Substitutions in a nanobody against a PaaX-like protein

The target is the transcriptional repressor PaaX-like central Cas2-like domain-containing protein from the Parcubacteria group.

Target sequence: MIDRLKRKNIIEKQLTGVILSKNGKEYVRRKIDSLKQFSKPKNISKDKNLLLMFDVPTERKPEREWLRWHLKKFDYMMIQKSVWVGPSPLPAEFKKYLEEIKLDKCIRIFKLARSYIE

Starting nanobody, numbered sequentially along the chain: QVQLQESGGGLVQAGGSLRLSCAASGNISSFDFTGWYRQAPGKEREFVAGILLGRIEIYADSVKGRFTISRDNAKNTVYLQMNSLKPEDTAVYYCAVSRSPWISSSSEYGYWGQGTQVTVSS

Predicted structure:
Amino acid sequence: MIDRLKRKNIIEKQLTGVILSKNGKEYVRRKIDSLKQFSKPKNISKDKNLLLMFDVPTERKPEREWLRWHLKKFDYMMIQKSVWVGPSPLPAEFKKYLEEIKLDKCIRIFKLARSYIE
Amino acid sequence: QVQLQESGGGLVQAGGSLRLSCAASGNISSFDFTGWYRQAPGKEREFVAGILLGRIEIYADSVKGRFTISRDNAKNTVYLQMNSLKPEDTAVYYCAVSRSPWISSSSEYGYWGQGTQVTVSS
């Protein structure tokens, strides 16, 4: 998967890691714009009792950024890279869409017995 | 480098209890994930319970309310208290730690024990 992205000049290999080229940044933006957009739910609970973590492959970086953006919109808080807590439940239509685009396999969701406290 | 050794498995009747232990050769408090997985014959390995970031307990839906994970940092030991056991809990139970909150079978930084058999008879 990374090799395909290199062939499209989407990513550049560097000594310490991989960064996006100019073409790679444009590709990510176009892909994000093609994904379904969801509105902020009404009457969001203030409890942070749903933990969501994800492990999204590098070739699906646009979907990962789209996911992060929606988690922020839904009042989820990042407690560590790829580990988020927020209100239960995750919006039903959003959860259904994760299954439709097959991102659900990269996501784990746990309902906490007690709300997360910083 | 961390080595993990599970113990406490065995044969128990349905409704019974077992406590699994996982002794680590190194400091487990430095790992972002410490927890338990299980694998029944012919099935994929599945998550059971974990401690994230040293303080957040998470459980698979199938064990919530019946299993309790805990950790003793002074002894470098992780425990799984299993109550109200059912035949479907029969599996090999594995202890795992990782520098990532997410453990996958391909993780370079995950460490796994060799497993302990739990058998729940009806």
């Amino acid at each position: 998967m990374i090799d395909r992205l290199k062939r499209k000049n989407i990513i550049e290999k560097q000594l310490t890691g991989v960064i996006l080229s100019k073409n790679g940044k444009e590709y990510v933006r176009r892909k994000i714009d093609s994904l379904k957009q969801f509105s902020k739910p009404k009457n969001i609970s203030k409890d942070k009792n749903l933990l969501l973590m994800f492990d999204v492959p590098t070739e699906r970086k646009p979907e990962r950024e789209w996911l992060r953006w929606h988690l922020k919109k839904f009042d989820y808080m990042m407690i560590q890279k790829s580990v988020w807590v927020g209100p239960s439940p995750l919006p039903a239509e959003f959860k259904k869409y994760l299954e439709e685009i097959k991102l659900d396999k990269c996501i784990r969701i746990f309902k906490l017995a007690r709300s997360y406290i910083e | 480098q961390v080595q993990l050794q599970e113990s406490g498995g065995g044969l128990v009747q349905a409704g019974g209890s077992l406590r699994l232990s996982c002794a680590a050769s190194g400091n487990i408090s430095s790992f972002d994930f410490t927890g338990w997985y299980r694998q029944a014959p012919g099935k994929e390995r599945e998550f059971v319970a974990g401690i994230l970031l040293g303080r957040i307990e998470i459980y698979a839906d199938s064990v919530k309310g019946r299993f309790t994970i805990s950790r003793d940092n002074a002894k470098n030991t992780v425990y799984l208290q299993m109550n109200s056991l059912k035949p479907e809990d029969t599996a090999v139970y594995y202890c795992a730690v990782s520098r990532s909150p997410w453990i996958s079978s391909s993780s370079e930084y995950g460490y796994w024990g060799q497993g302990t058999q739990v058998t729940v008879s009806s």

All structures and outcomes here are computed predictions, and none has been tested by experiment.

What does D32T/E57T/P101S/I103L, spread over all three CDR loops, do to the starting binder? It lowers predicted affinity. D32 loses its hydrogen bond to target Q80, serine only grazes target V83 where P101 packed, and the backbone hydrogen bond from position 103 to target R108 disappears. Binder Y37, L52 and L53 also lose contacts. The interface seems to loosen broadly, and the start remains the parent sequence.

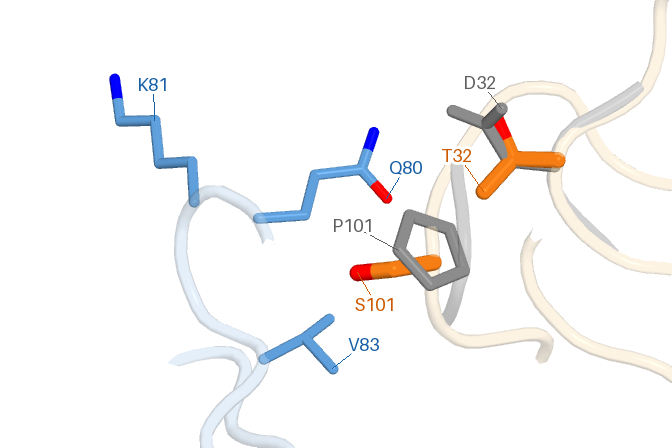
P101S and D32T near target Q80, K81 and V83, with old side chains gray, new ones orange and target residues blue. The close-ups each come from a single predicted structure, whose polar contacts are dashed; some don't hold up in repeat predictions, and the text doesn't count them.

How does E108P in CDR3 fare alone? It outperforms the start in silico and becomes the parent sequence. Neither residue holds a steady contact, but binder I103 now packs against target M53 and F110, while hydrogen bonds from Y37 to target R108 and from W102 to target D55 are lost. Proline restricts the backbone and may shape the loop for this hydrophobic packing.

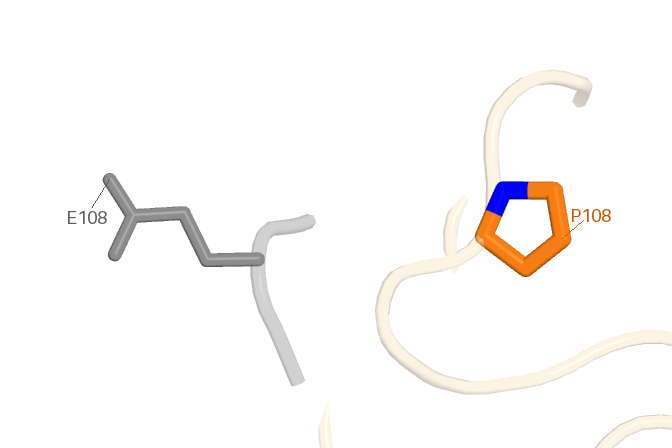
E108P, with the old binder laid onto the new pose and no target residue close enough to draw.

What follows from I58G/Y109F? The variant is far less likely to bind, by the model, and is dropped. In the parent sequence, I58 in CDR2 rests on target L51 and F110, while Y109 in CDR3 merely brushes target D55. The variant cannot be placed reliably. Removing the isoleucine side chain from a hydrophobic patch is the likelier cause, though the round does not isolate it.

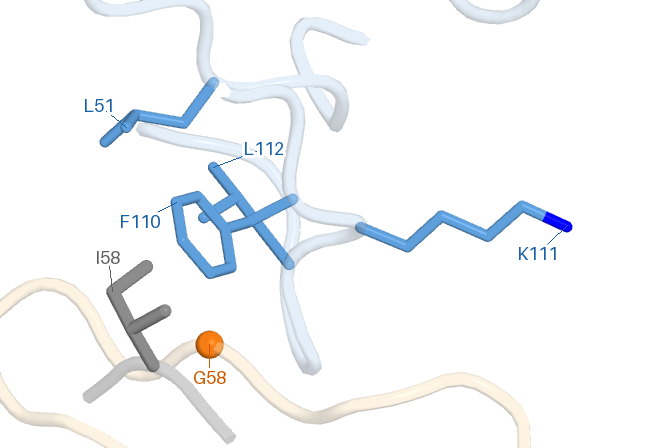
I58G beside target L51, F110, K111 and L112.

Where does E57M/Y59I/I103L/S105A leave the design? Predicted affinity is much lower. In CDR2, M57 and I59 form backbone hydrogen bonds with target A113 and K111, respectively. However, L103 lacks isoleucine's packing on target M53 and F110, I56 leaves target L51, and framework K64 loses its bond to target K111. The new backbone pairing apparently cannot make up for these losses.

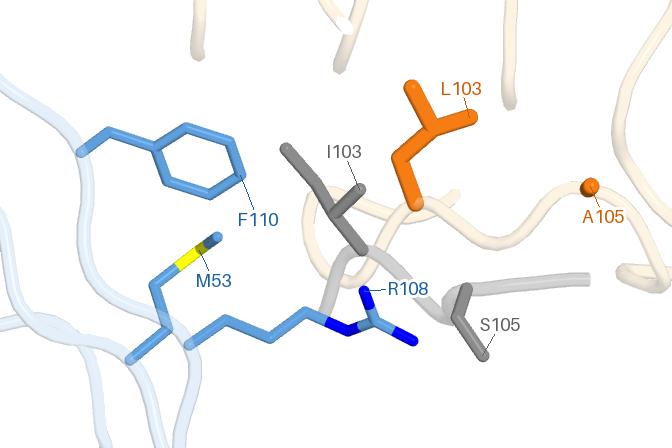
I103L and S105A with target M53, R108 and F110.

What about D32N/E57T/S104G/P108E, which includes a return to the original glutamate? The calculation disfavors it. Binder positions 32 and 57 still skim target Q80 and L112, and position 104 loses only a faint contact with target R108. These contacts explain little, but removing the proline that helped on its own is a plausible cause.

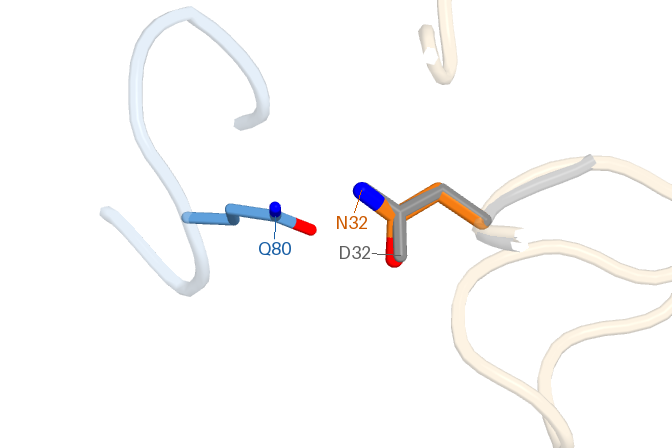
D32N next to target Q80.

How does CDR2 respond to I56L/Y59D? The pair underperforms the parent sequence in silico. L56 keeps target Y116 but trades target L51 for V85 and L112. Binder E57 gains a backbone bond to target A113 and a salt bridge to target R114, while L52 leaves target M53, and R55 and K64 lose hydrogen bonds to target Y116 and K111. The loop seems to shift at the expense of its original contacts.

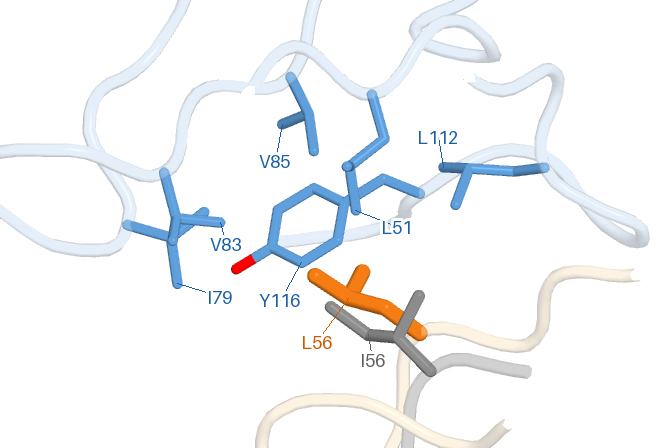
I56L among target L51, I79, V83, V85, L112 and Y116.

What happens when L52F puts an aromatic ring in CDR2? The result is far inferior by the score. Leucine sits against L51 and M53 on a target strand, whereas the phenylalanine variant has no dependable predicted position. Both side chains are hydrophobic, so size and shape probably matter here too.

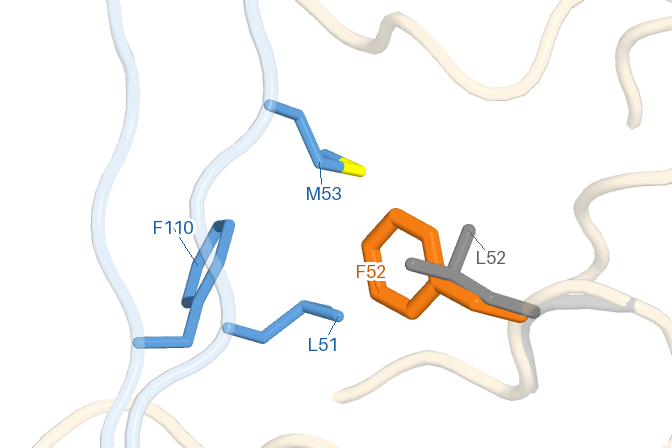
L52F facing target L51, M53 and F110.

How is the charged pair L53E/I103R received? It is strongly disfavored by the calculation. Binder L53 lightly touches target I79 and Q80 in the parent sequence, and I103 covers target M53 and F110. With both replaced, no convincing complex emerges. Burying arginine's charge on that nonpolar surface would probably be costly, although the glutamate may contribute.

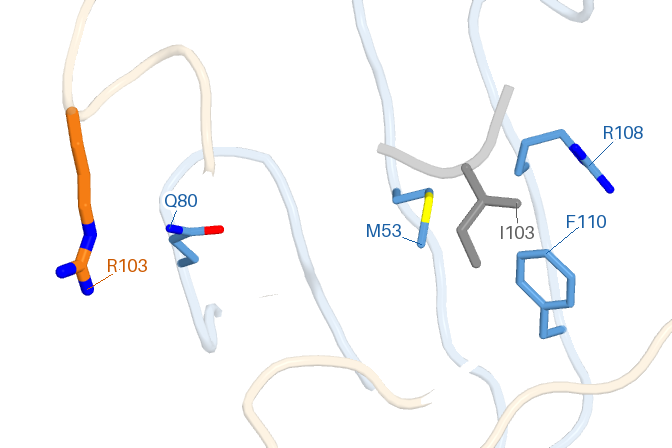
I103R laid onto the earlier design's pose, with target M53, Q80, R108 and F110.

What does I103V/S104G do in CDR3? Predicted affinity is higher, and both substitutions join the parent sequence. V103 preserves the packing on target M53 and F110 and the backbone bond to target R108, which G104 just grazes. Binder I56 adds packing on target L112. Valine is branched at the beta carbon like isoleucine, which may explain why it keeps contacts missing from the leucine variants, but glycine's flexibility could also supply the gain.

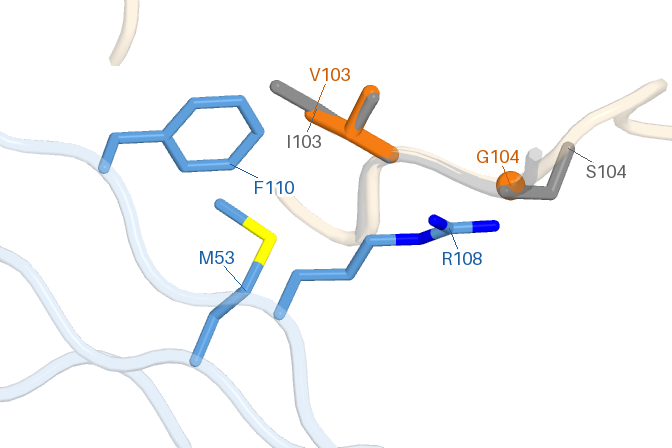
I103V and S104G beside target M53, R108 and F110.

Where does a round of D32N/F33L/E57T/G110L lead? This variant is superior by the score and is carried forward. N32 and T57 remain in marginal contact with target Q80 and L112, and binder positions 33 and 110 have no steady contact before or after. The effect looks indirect: L53 settles onto target Q80, and V103 exchanges its backbone bond to target R108 for packing against it. D32N and E57T also appeared in a disfavored round, so the accompanying substitutions matter.

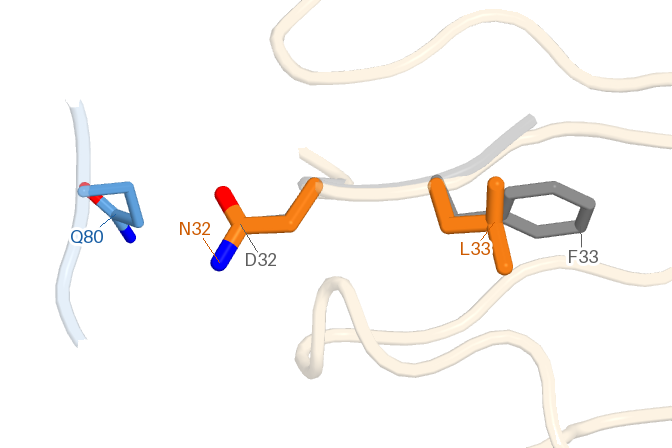
D32N and F33L with target Q80.

What comes of reworking CDR2 with L52I/L53G/R55K/I56V? By the model, binding is much less likely. I52 holds target L51 but not M53, G53 gives up the packing on target I79 and Q80, and V56 no longer reaches target L51. K55 lacks arginine's hydrogen bonds to target Y116 and the I117 backbone. Three of these substitutions are chemically conservative, yet every changed position loses contact.

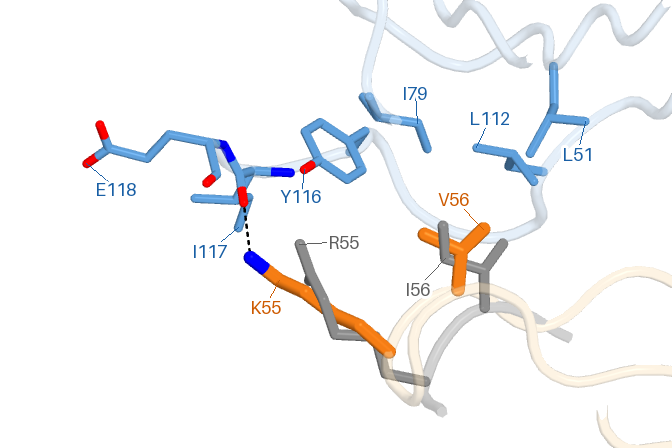
I56V and R55K near target L51, I79, L112, Y116, I117 and E118.

How does V103P/S107D compare with the parent sequence? Its predicted affinity is lower. Proline packs against target M53, R108 and F110 as valine does. Further along CDR3, however, a serine with no steady contact becomes an aspartate close to target D55. Repulsion between the negative charges is a reasonable explanation, though proline could also strain the loop.

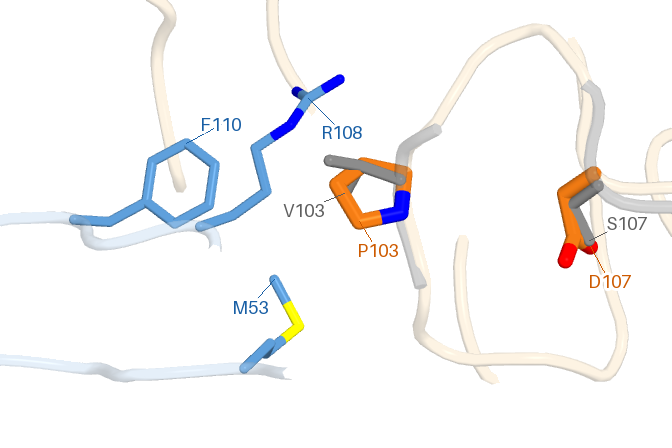
V103P and S107D with target M53, R108 and F110.

And what if that aspartate comes with a CDR1 substitution, as T34L/S107D? This pair also underperforms in silico. Binder position 34 makes no lasting contact in either form, while D107 again lies near target D55. The repeat strengthens the case for charge repulsion, although S107D is never tested alone.

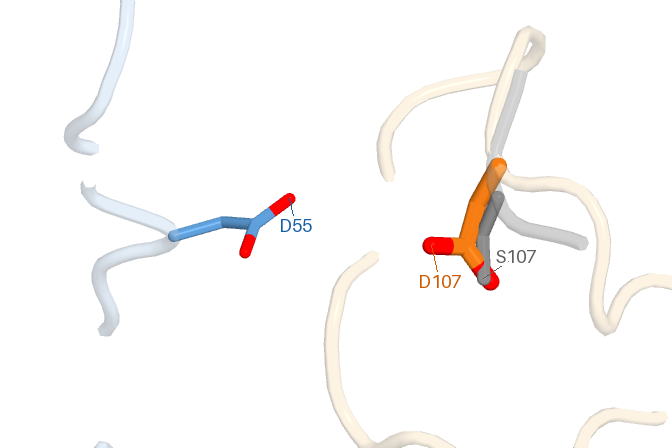
S107D and target D55.

What is the effect of exchanging leucine and tryptophan through L52W/W102L? Predicted affinity is far lower. In the parent sequence, W102 spreads across target M53, F54, D55, C106, I107 and R108, an area leucine is unlikely to cover. Tryptophan at 52 meanwhile adds bulk where phenylalanine was already disfavored. The model finds no reliable arrangement for the variant, and either substitution could be responsible.

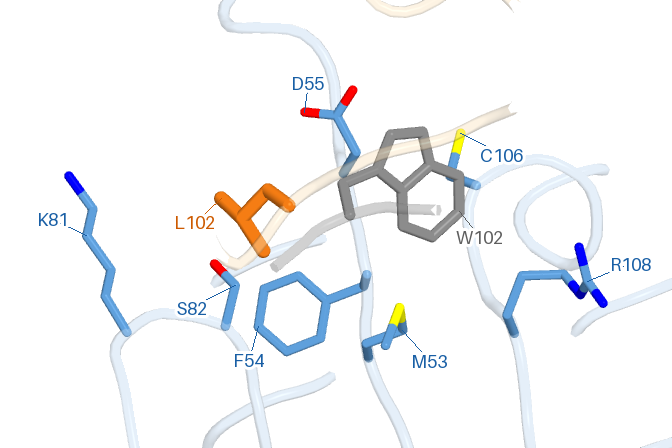
W102L laid onto the earlier design's pose, with target residues including M53, F54, D55, C106 and R108.

How does L53R/I56G/I58V/Y59N, all within CDR2, turn out? The calculation heavily disfavors it. The round replaces L53 on target I79 and Q80, I56 on target L51, L112 and Y116, and I58 on target F110. The variant's placement is too uncertain to read new contacts from, but losing so much hydrophobic surface is a likely cause.

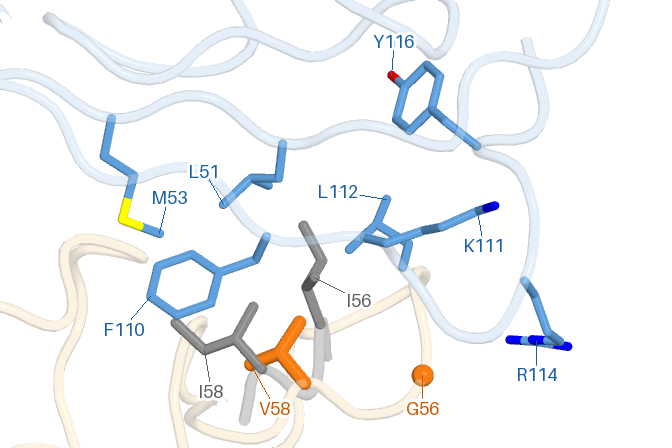
I58V and I56G near target residues including L51, F110, L112 and Y116.

What does restoring two starting residues with V103I/P108E do? The variant is far inferior by the score. Isoleucine packs against target M53, R108 and F110, as valine does, and binder position 108 still has no steady contact, so the contacts do not explain the drop. It does agree with the earlier signs that P108 supports CDR3, though isoleucine may share the responsibility.

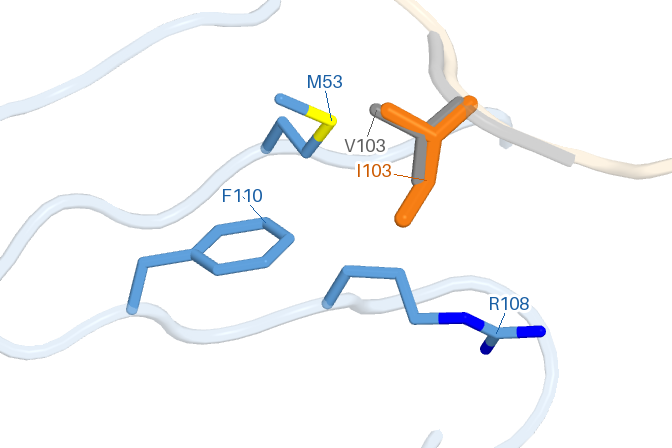
V103I against target M53, R108 and F110.

How do the polar substitutions L53Q/Y59R fare? Predicted affinity is about the same, and the parent sequence is retained. Q53 gives up target I79 but packs against and hydrogen bonds to target Q80, while R59 only brushes target F110 and A113. Binder P101 gains packing on target Q80, as I56 loses target L51 and K64 its bond to target K111. The gains and losses appear to cancel.

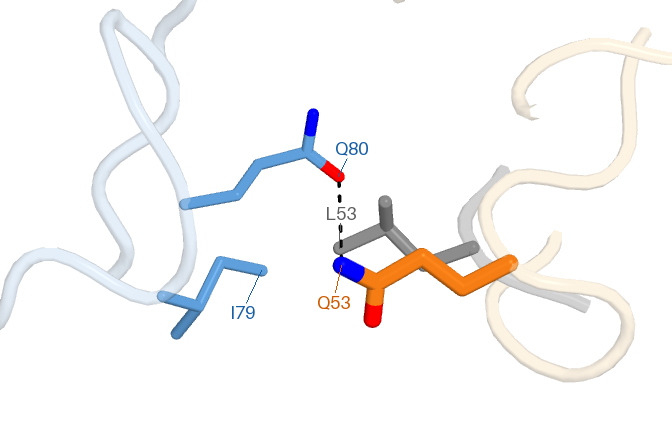
L53Q beside target I79 and Q80.

What does L52S do on its own? It makes binding far less likely, by the model. A small polar serine probably cannot replace leucine's packing on target L51 and M53, and no trustworthy complex is predicted. Together with L52F, this suggests a site suited to a medium-sized aliphatic side chain.

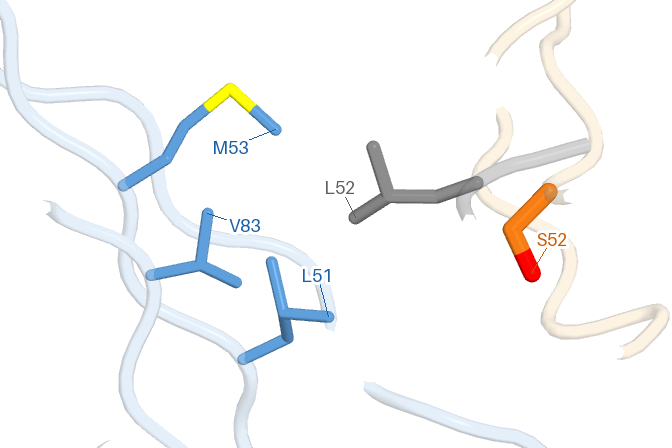
L52S laid onto the earlier design's pose, with target L51, M53 and V83.

The best design overall carries D32N/F33L/E57T/I103V/S104G/E108P/G110L. It far outperforms the start in silico, and its interface is predicted with confidence.

Final sequence: QVQLQESGGGLVQAGGSLRLSCAASGNISSFNLTGWYRQAPGKEREFVAGILLGRITIYADSVKGRFTISRDNAKNTVYLQMNSLKPEDTAVYYCAVSRSPWVGSSSPYLYWGQGTQVTVSS

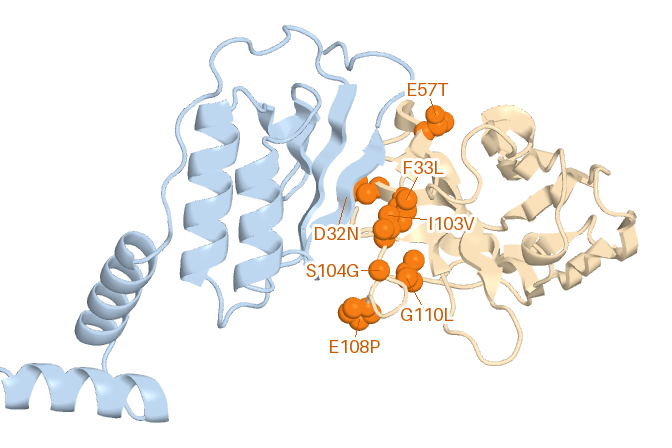
The whole final complex, with the target pale blue, the binder pale orange and side chains that differ from the start as orange spheres.

The predictions favor a binder that covers the target's hydrophobic strand residues L51, M53 and F110 with closely fitting nonpolar side chains. In CDR2, that means leucine at 52 and isoleucines at 56 and 58, supported by framework F47. In CDR3, it means a broad tryptophan at 102, a compact beta-branched residue such as valine at 103, and P101 against target V83. Around this core, R55 hydrogen bonds to target Y116 and I117, and K64 to target K111. Position 53, beside target Q80, appears to accept glutamine as well as leucine.

The predicted gains come with this core preserved and mostly involve residues with little direct contact, of which only the binder's P108 is shown to help alone. The calculations argue against aromatic or very small residues at binder position 52. Less directly, because these changes came in groups, they also argue against glycine at 53, 56 or 58, leucine or arginine at 103, and a negative charge at 107 near target D55.